Nanobody design against a seed plant LYR motif protein

Target, the LYR motif containing domain-containing protein from Spermatophyta (possibly a single domain): MVKGLVWATAEDLARNRPAILSLYRQILRCLNSPKLPLTLAARLAKKGEARAIFLLASEERSLHNIADLMDAGEYTISLLQKGEVP

Starting binder, a 122-residue nanobody: EVQLQASGGGFVQPGGSLRLSCAASGSISSVRIIGWFRQAPGKEREFVSAISLGSFGFSYYADSVKGRFTISRDNSKNTVYLQMNSLRAEDTATYYCAPADRSRGTWSYSYWGQGTQVTVSS

The predicted pose of the binder on its target:
Amino acid sequence: MVKGLVWATAEDLARNRPAILSLYRQILRCLNSPKLPLTLAARLAKKGEARAIFLLASEERSLHNIADLMDAGEYTISLLQKGEVP
Amino acid sequence: EVQLQASGGGFVQPGGSLRLSCAASGSISSVRIIGWFRQAPGKEREFVSAISLGSFGFSYYADSVKGRFTISRDNSKNTVYLQMNSLRAEDTATYYCAPADRSRGTWSYSYWGQGTQVTVSS
């Protein structure tokens, strides 16, 4: 049995970055929607959280962990599109 | 349950190229990551490359194959490919594809299908 952590090199991280950035931008666009029940302050706080997660994801070397983060991001987008705030 | 079938191996001269395929069937929606591994006689099975299958395809490579091998996927065919270029004698091995299995926050590669033989020799 081989343990499932697969570690990225710097070149792998650079290759991953466009997809991570695309998801981050999509989350920011969703957070700008006037359909969301957010005050300005809460909206800014959620954007700050999204930025922090994006910065963490940009340095994530584990394929396992980045796949989980991206799945979570897609789920978050689906909630935001329904007008729900996670 | 998911079934993975590796194919595309063969005999090739040094400097040559081969493309391996890993076709998934069965409960494929549960497969989030597929890894390629290889084992030469008398050696331990070693990681070669892996790719995630979600909306975004992240790919990682062992240092020994970087710049020579490219992993890719075709989700419409439920197939992952390993393009192997600039092959060397040390790439000779049986190549296996295996799904990552997620158990209680830990990923592992624990069940394996038949491999496909790659032989690089002049």

The site comprised the target's N-terminal loop, M1 to T9, and helical residues within E11 to Q26 and L63 to I77. The binder's CDR2 covered a mostly nonpolar patch around target A19, I20, L23, I66 and M70. CDR1 and CDR3 approached target H64, D68 and D71, while CDR3 and the framework held the N-terminal loop.

All structures were computed, and every binding outcome was inferred from them without measurement. Numbering is sequential along each chain, not an antibody scheme. Each candidate changed binder residues in the template, the best design at that point.

F56->Y, in CDR2, was a predicted gain for binding. The ring kept its contacts with target A19, L23, M70 and E74 and added a hydrogen bond to E74, while binder S55 traded its bond to E74 for a backbone bond to target D71. Tyrosine probably suited a nonpolar patch with an acidic rim. This candidate became the template.

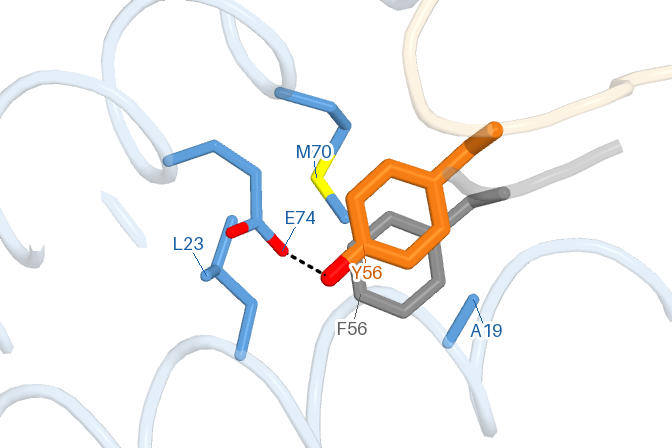
F56->Y beside target A19, L23, M70 and E74, with the old side chain gray, the new one orange and target residues blue. Throughout, dashed lines are the polar contacts of just the one model drawn; the text follows the consensus of the predictions, so the two can differ.

Once T106->L was introduced in CDR3, the nanobody became a far weaker binder in the prediction. Threonine had only grazed target G4, and the candidate could not be placed reliably, so the contacts did not explain the loss.

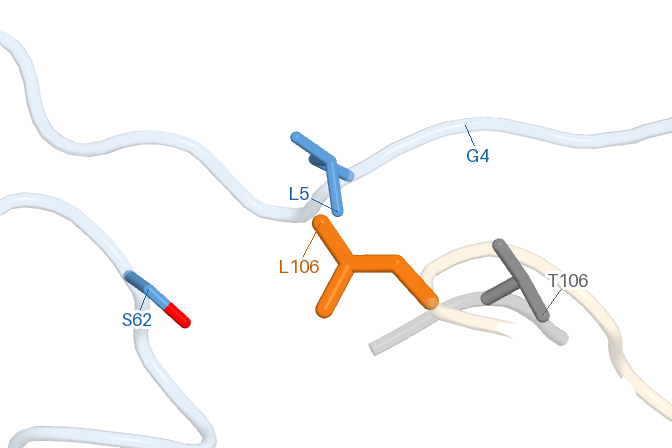
T106->L, overlaid on the template's pose, near target G4, L5 and S62.

With T106->H applied instead, expected binding stayed about flat. Histidine made no consistent target contact. Binder A100 gained contact with target H64, and binder W107 lost its hydrogen bond to the backbone of target G4. Size alone therefore seemed unlikely to explain the leucine result. The template kept T106.

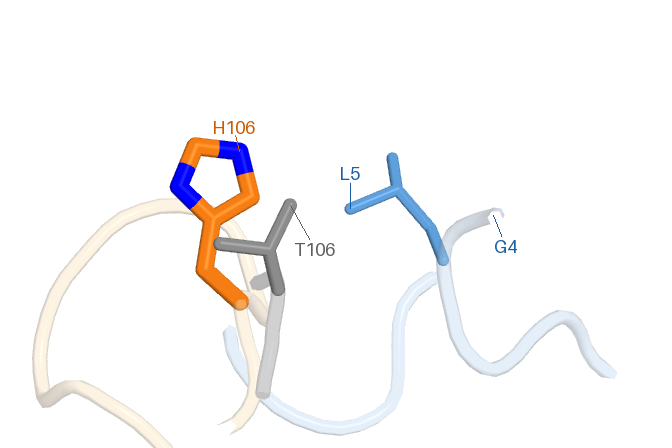
T106->H near target G4 and L5.

The takeaway for I33->K/Y109->L was that predicted binding deteriorated. In the template, I33 of CDR1 lay against target L63 and H64, and Y109 of CDR3 against target M1 and V2. The candidate had no dependable pose. A charge at a nonpolar contact may have been costly, but neither change was tested alone.

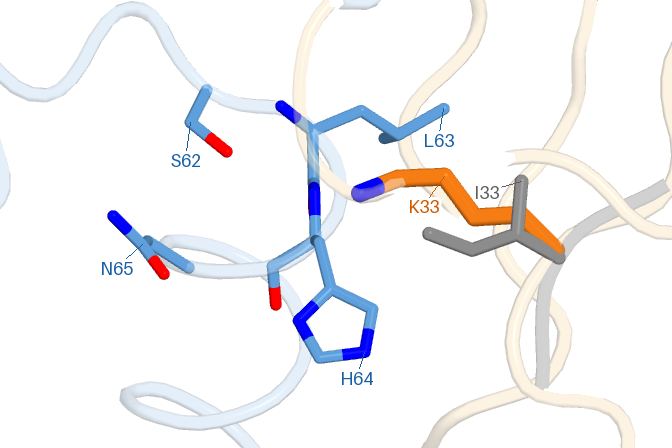
I33->K, overlaid on the template's pose, near target S62, L63, H64 and N65.

When F58->L was made in CDR2, modelled binding to the target went up. Phenylalanine had touched target N16, A19, I66 and M70, whereas leucine touched N16, I20 and M70. The hydrogen bond to target E74 passed from binder Y56 back to S55. A smaller hydrophobic side chain may have let the loop settle better against the helices. L58 was carried forward.

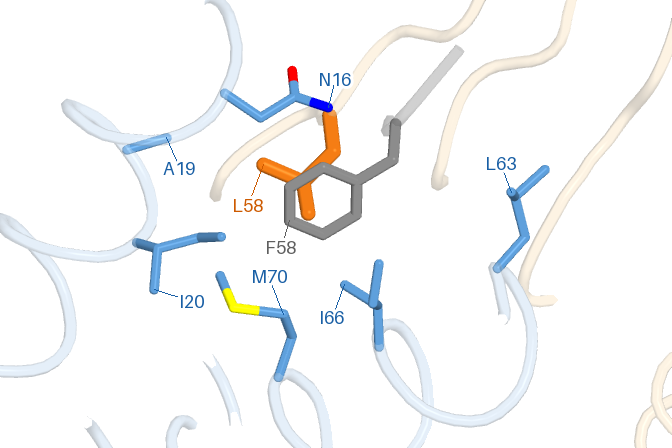
F58->L among target N16, A19, I20, L63, I66 and M70.

S52->T/R102->E came out as a gain in computed binding. In CDR2, T52 brushed target L63, where serine had made no lasting contact. In CDR3, E102 gave up a salt bridge to target D68 and put a like charge near it, which is normally unfavorable. Binder L58 gained contact with target I66, but the contacts gave no clear explanation. Both changes entered the template.

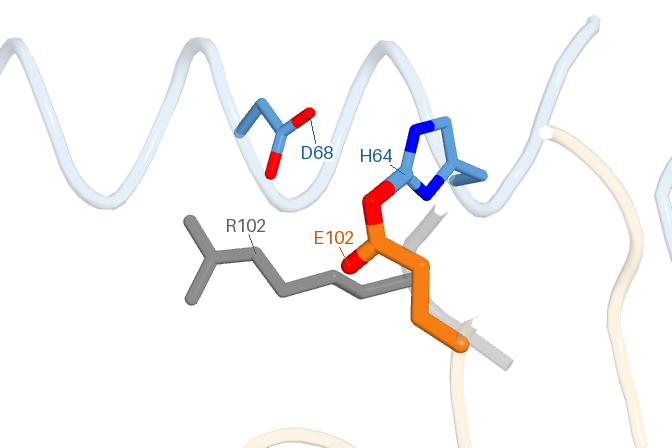
R102->E near target H64 and D68.

Once I33->S was introduced, the binder was predicted to be much weaker. Isoleucine had rested on target L63 and A67, and with serine no reliable pose emerged. A small polar residue presumably could not replace that hydrophobic packing.

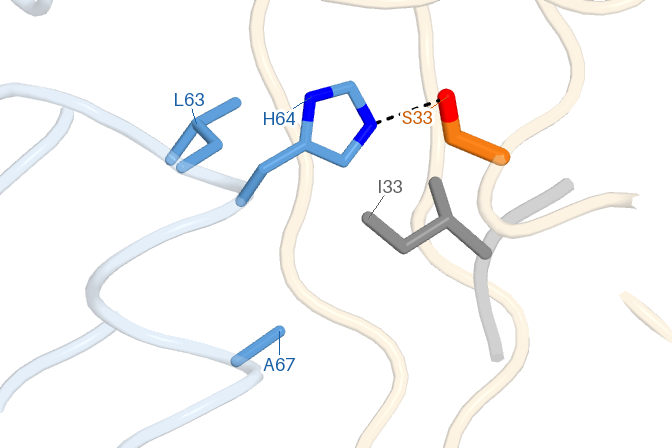
I33->S near target L63, H64 and A67.

Applying R32->K/E102->R left predicted binding roughly flat. In CDR1, R32 had formed salt bridges with target D68 and D71 and a hydrogen bond to the backbone of target A67. Lysine kept only the D68 bridge. R102 removed the like-charge pairing without finding a steady partner, and binder G105 gained a backbone hydrogen bond to target H64. These effects may have cancelled, and the template was unchanged.

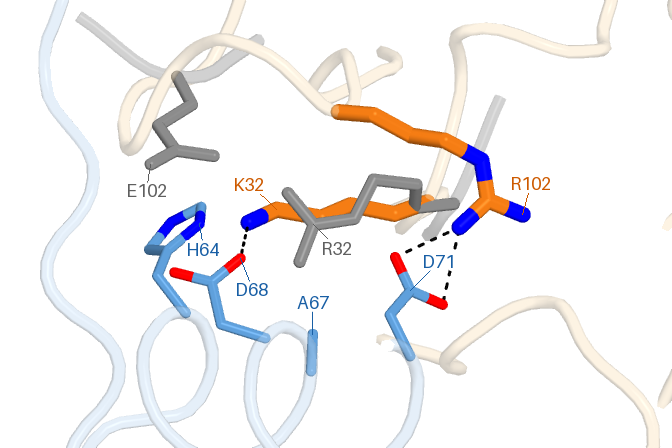
R32->K/E102->R near target H64, A67, D68 and D71.

For I33->S/T106->L, the upshot was that modelled binding deteriorated sharply. The candidate lacked the isoleucine that had met target L63 and A67, while T106 had no stable contact to lose. No trustworthy pose was found, as with each change alone.

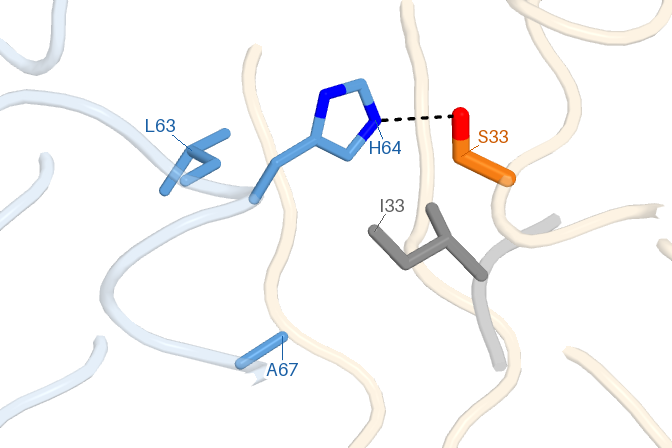
I33->S beside target L63, H64 and A67.

When Y56->L/L58->T was made, expected binding went down steeply. Y56 had covered target A19, S22, L23, M70 and E74, and L58 had covered target N16, I20, I66 and M70. The candidate's placement was uncertain, but shrinking both side chains probably left the nonpolar patch poorly covered.

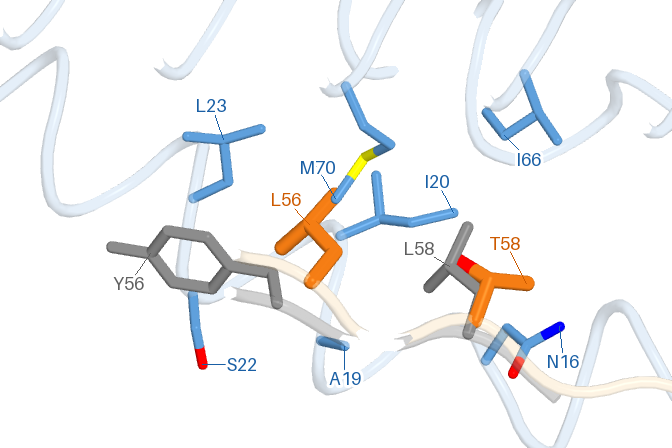
Y56->L/L58->T, overlaid on the template's pose, near target N16, A19, I20, S22, L23, I66 and M70.

L58->T alone was a large predicted loss for binding. Even with Y56 present, no convincing pose remained. Threonine was probably too short and polar to stand in for leucine against target I20, I66 and M70.

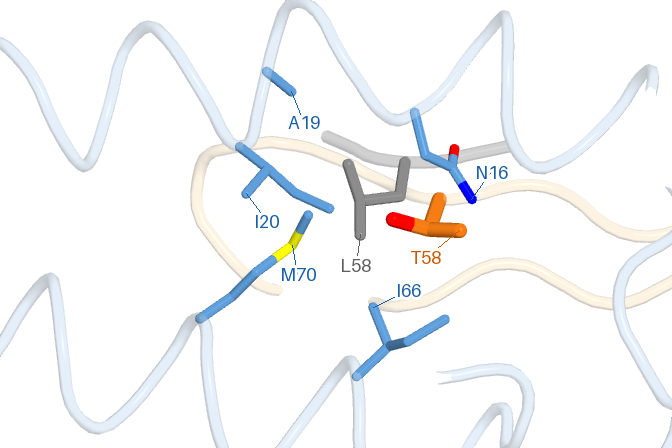
L58->T among target N16, A19, I20, I66 and M70.

Once A100->S was introduced in CDR3, the modelled binder was neither noticeably tighter nor weaker. Serine touched target H64, where alanine had no regular contact, and binder Y61 gained a backbone hydrogen bond to target D12. These additions apparently counted for little, and the template kept A100.

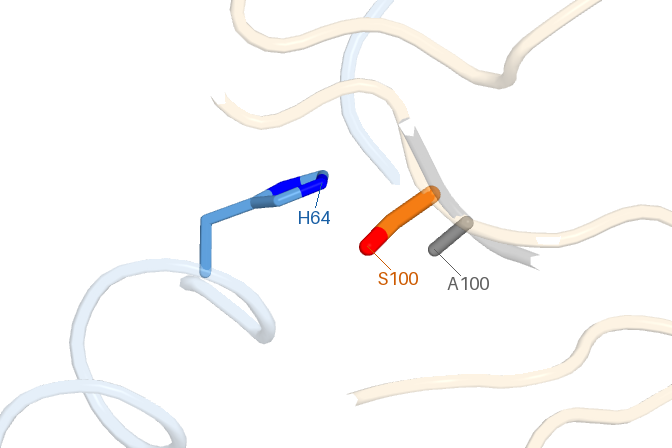
A100->S beside target H64.

With T52->L/Y109->H applied, predicted binding went up. Both old residues had only skimmed target L63. L52 now sat against target I66 and A67, while H109 had no steady partner. Binder G105 also gained a backbone-to-backbone hydrogen bond with target L5. Leucine's longer nonpolar reach was a plausible cause, though the changes were never separated. This candidate became the template.

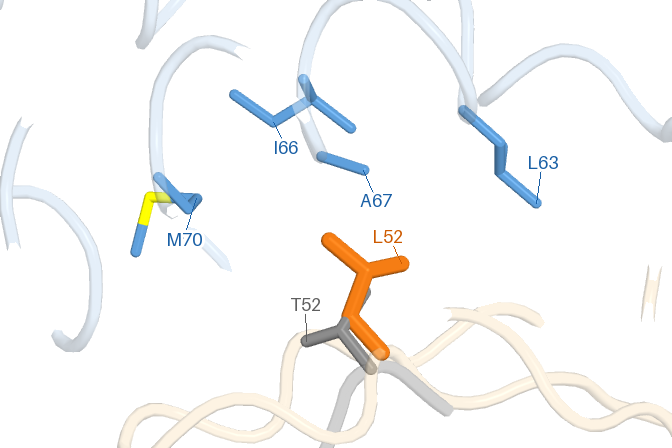
T52->L near target L63, I66, A67 and M70.

The takeaway for L52->W/S55->Y, both in CDR2, was that computed binding deteriorated. Tryptophan left target I66 and spread over A67, M70, D71 and E74, hydrogen bonding to D71. Y55 kept the backbone bond to target E74 but lost serine's side-chain bond. Binder Y56 lost contact with target M70, and binder L58 with target I20, suggesting that the added bulk disturbed its neighbors.

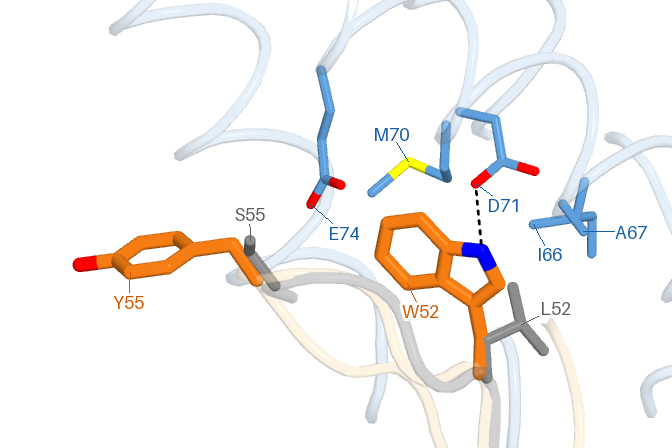
L52->W/S55->Y near target I66, A67, M70, D71 and E74.

When E102->R was made alone, predicted binding went down sharply. In this template, E102 lay against target H64 and hydrogen bonded to it. Arginine bridged to target D68 instead, while binder R32 lost its packing against that residue and its bond to the backbone of target A67. The two arginines may have competed for one acidic spot, which would also fit R102 being tolerated earlier alongside K32.

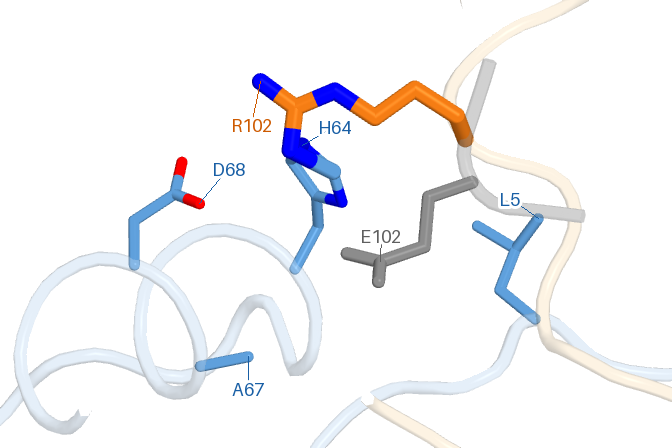
E102->R near target L5, H64, A67 and D68.

S55->R/L58->I amounted to a loss in expected binding. Despite its opposite charge, arginine hardly met target E74, and both of serine's hydrogen bonds disappeared. Isoleucine kept contact with target N16 and M70 but not I20 or I66, perhaps because it branches closer to the backbone. Binder Y56 also lost contact with target A19. Either change could have been responsible.

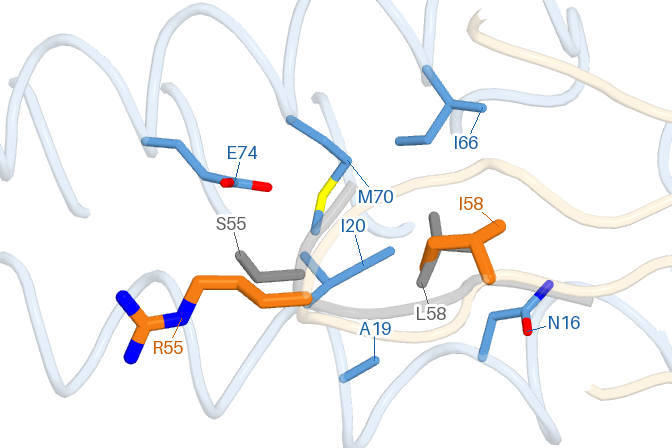
S55->R/L58->I near target N16, A19, I20, I66, M70 and E74.

The best design carried S52->L/F56->Y/F58->L/R102->E/Y109->H. It had a confidently modelled interface and was predicted to bind far better than the starting nanobody.

Final sequence: EVQLQASGGGFVQPGGSLRLSCAASGSISSVRIIGWFRQAPGKEREFVSAILLGSYGLSYYADSVKGRFTISRDNSKNTVYLQMNSLRAEDTATYYCAPADESRGTWSHSYWGQGTQVTVSS

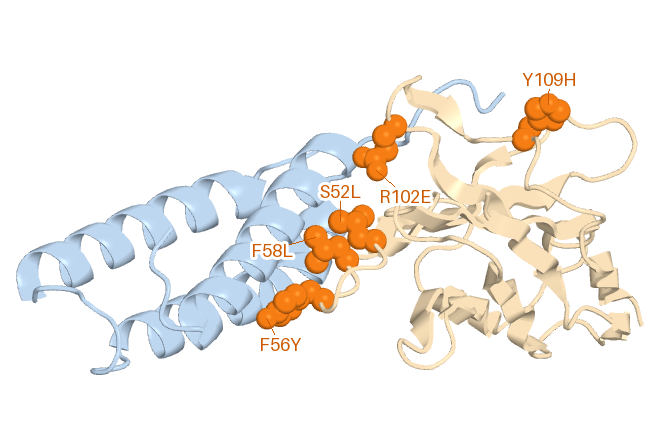
The final complex, with the target pale blue, the binder pale orange and side chains that differ from the start as orange spheres.

Overall, the predictions favored a CDR2 fitted closely to the target's helices, with tyrosine at binder position 56 and leucine at 58 over the nonpolar patch. Paired changes also pointed to leucine at 52 and a small hydrogen-bonding serine at 55, facing target E74. Elsewhere they favored hydrophobic I33 against target L63, and E102 by target H64 while binder R32 engaged target D68 and D71. Binder F37, F47, Y60 and W107 held the target's N-terminal loop but were never varied. The predictions disfavored small polar residues at binder positions 33 and 58, leucine at 106, arginine at 102 alongside R32 and, less certainly, bulky residues at 52 and 55.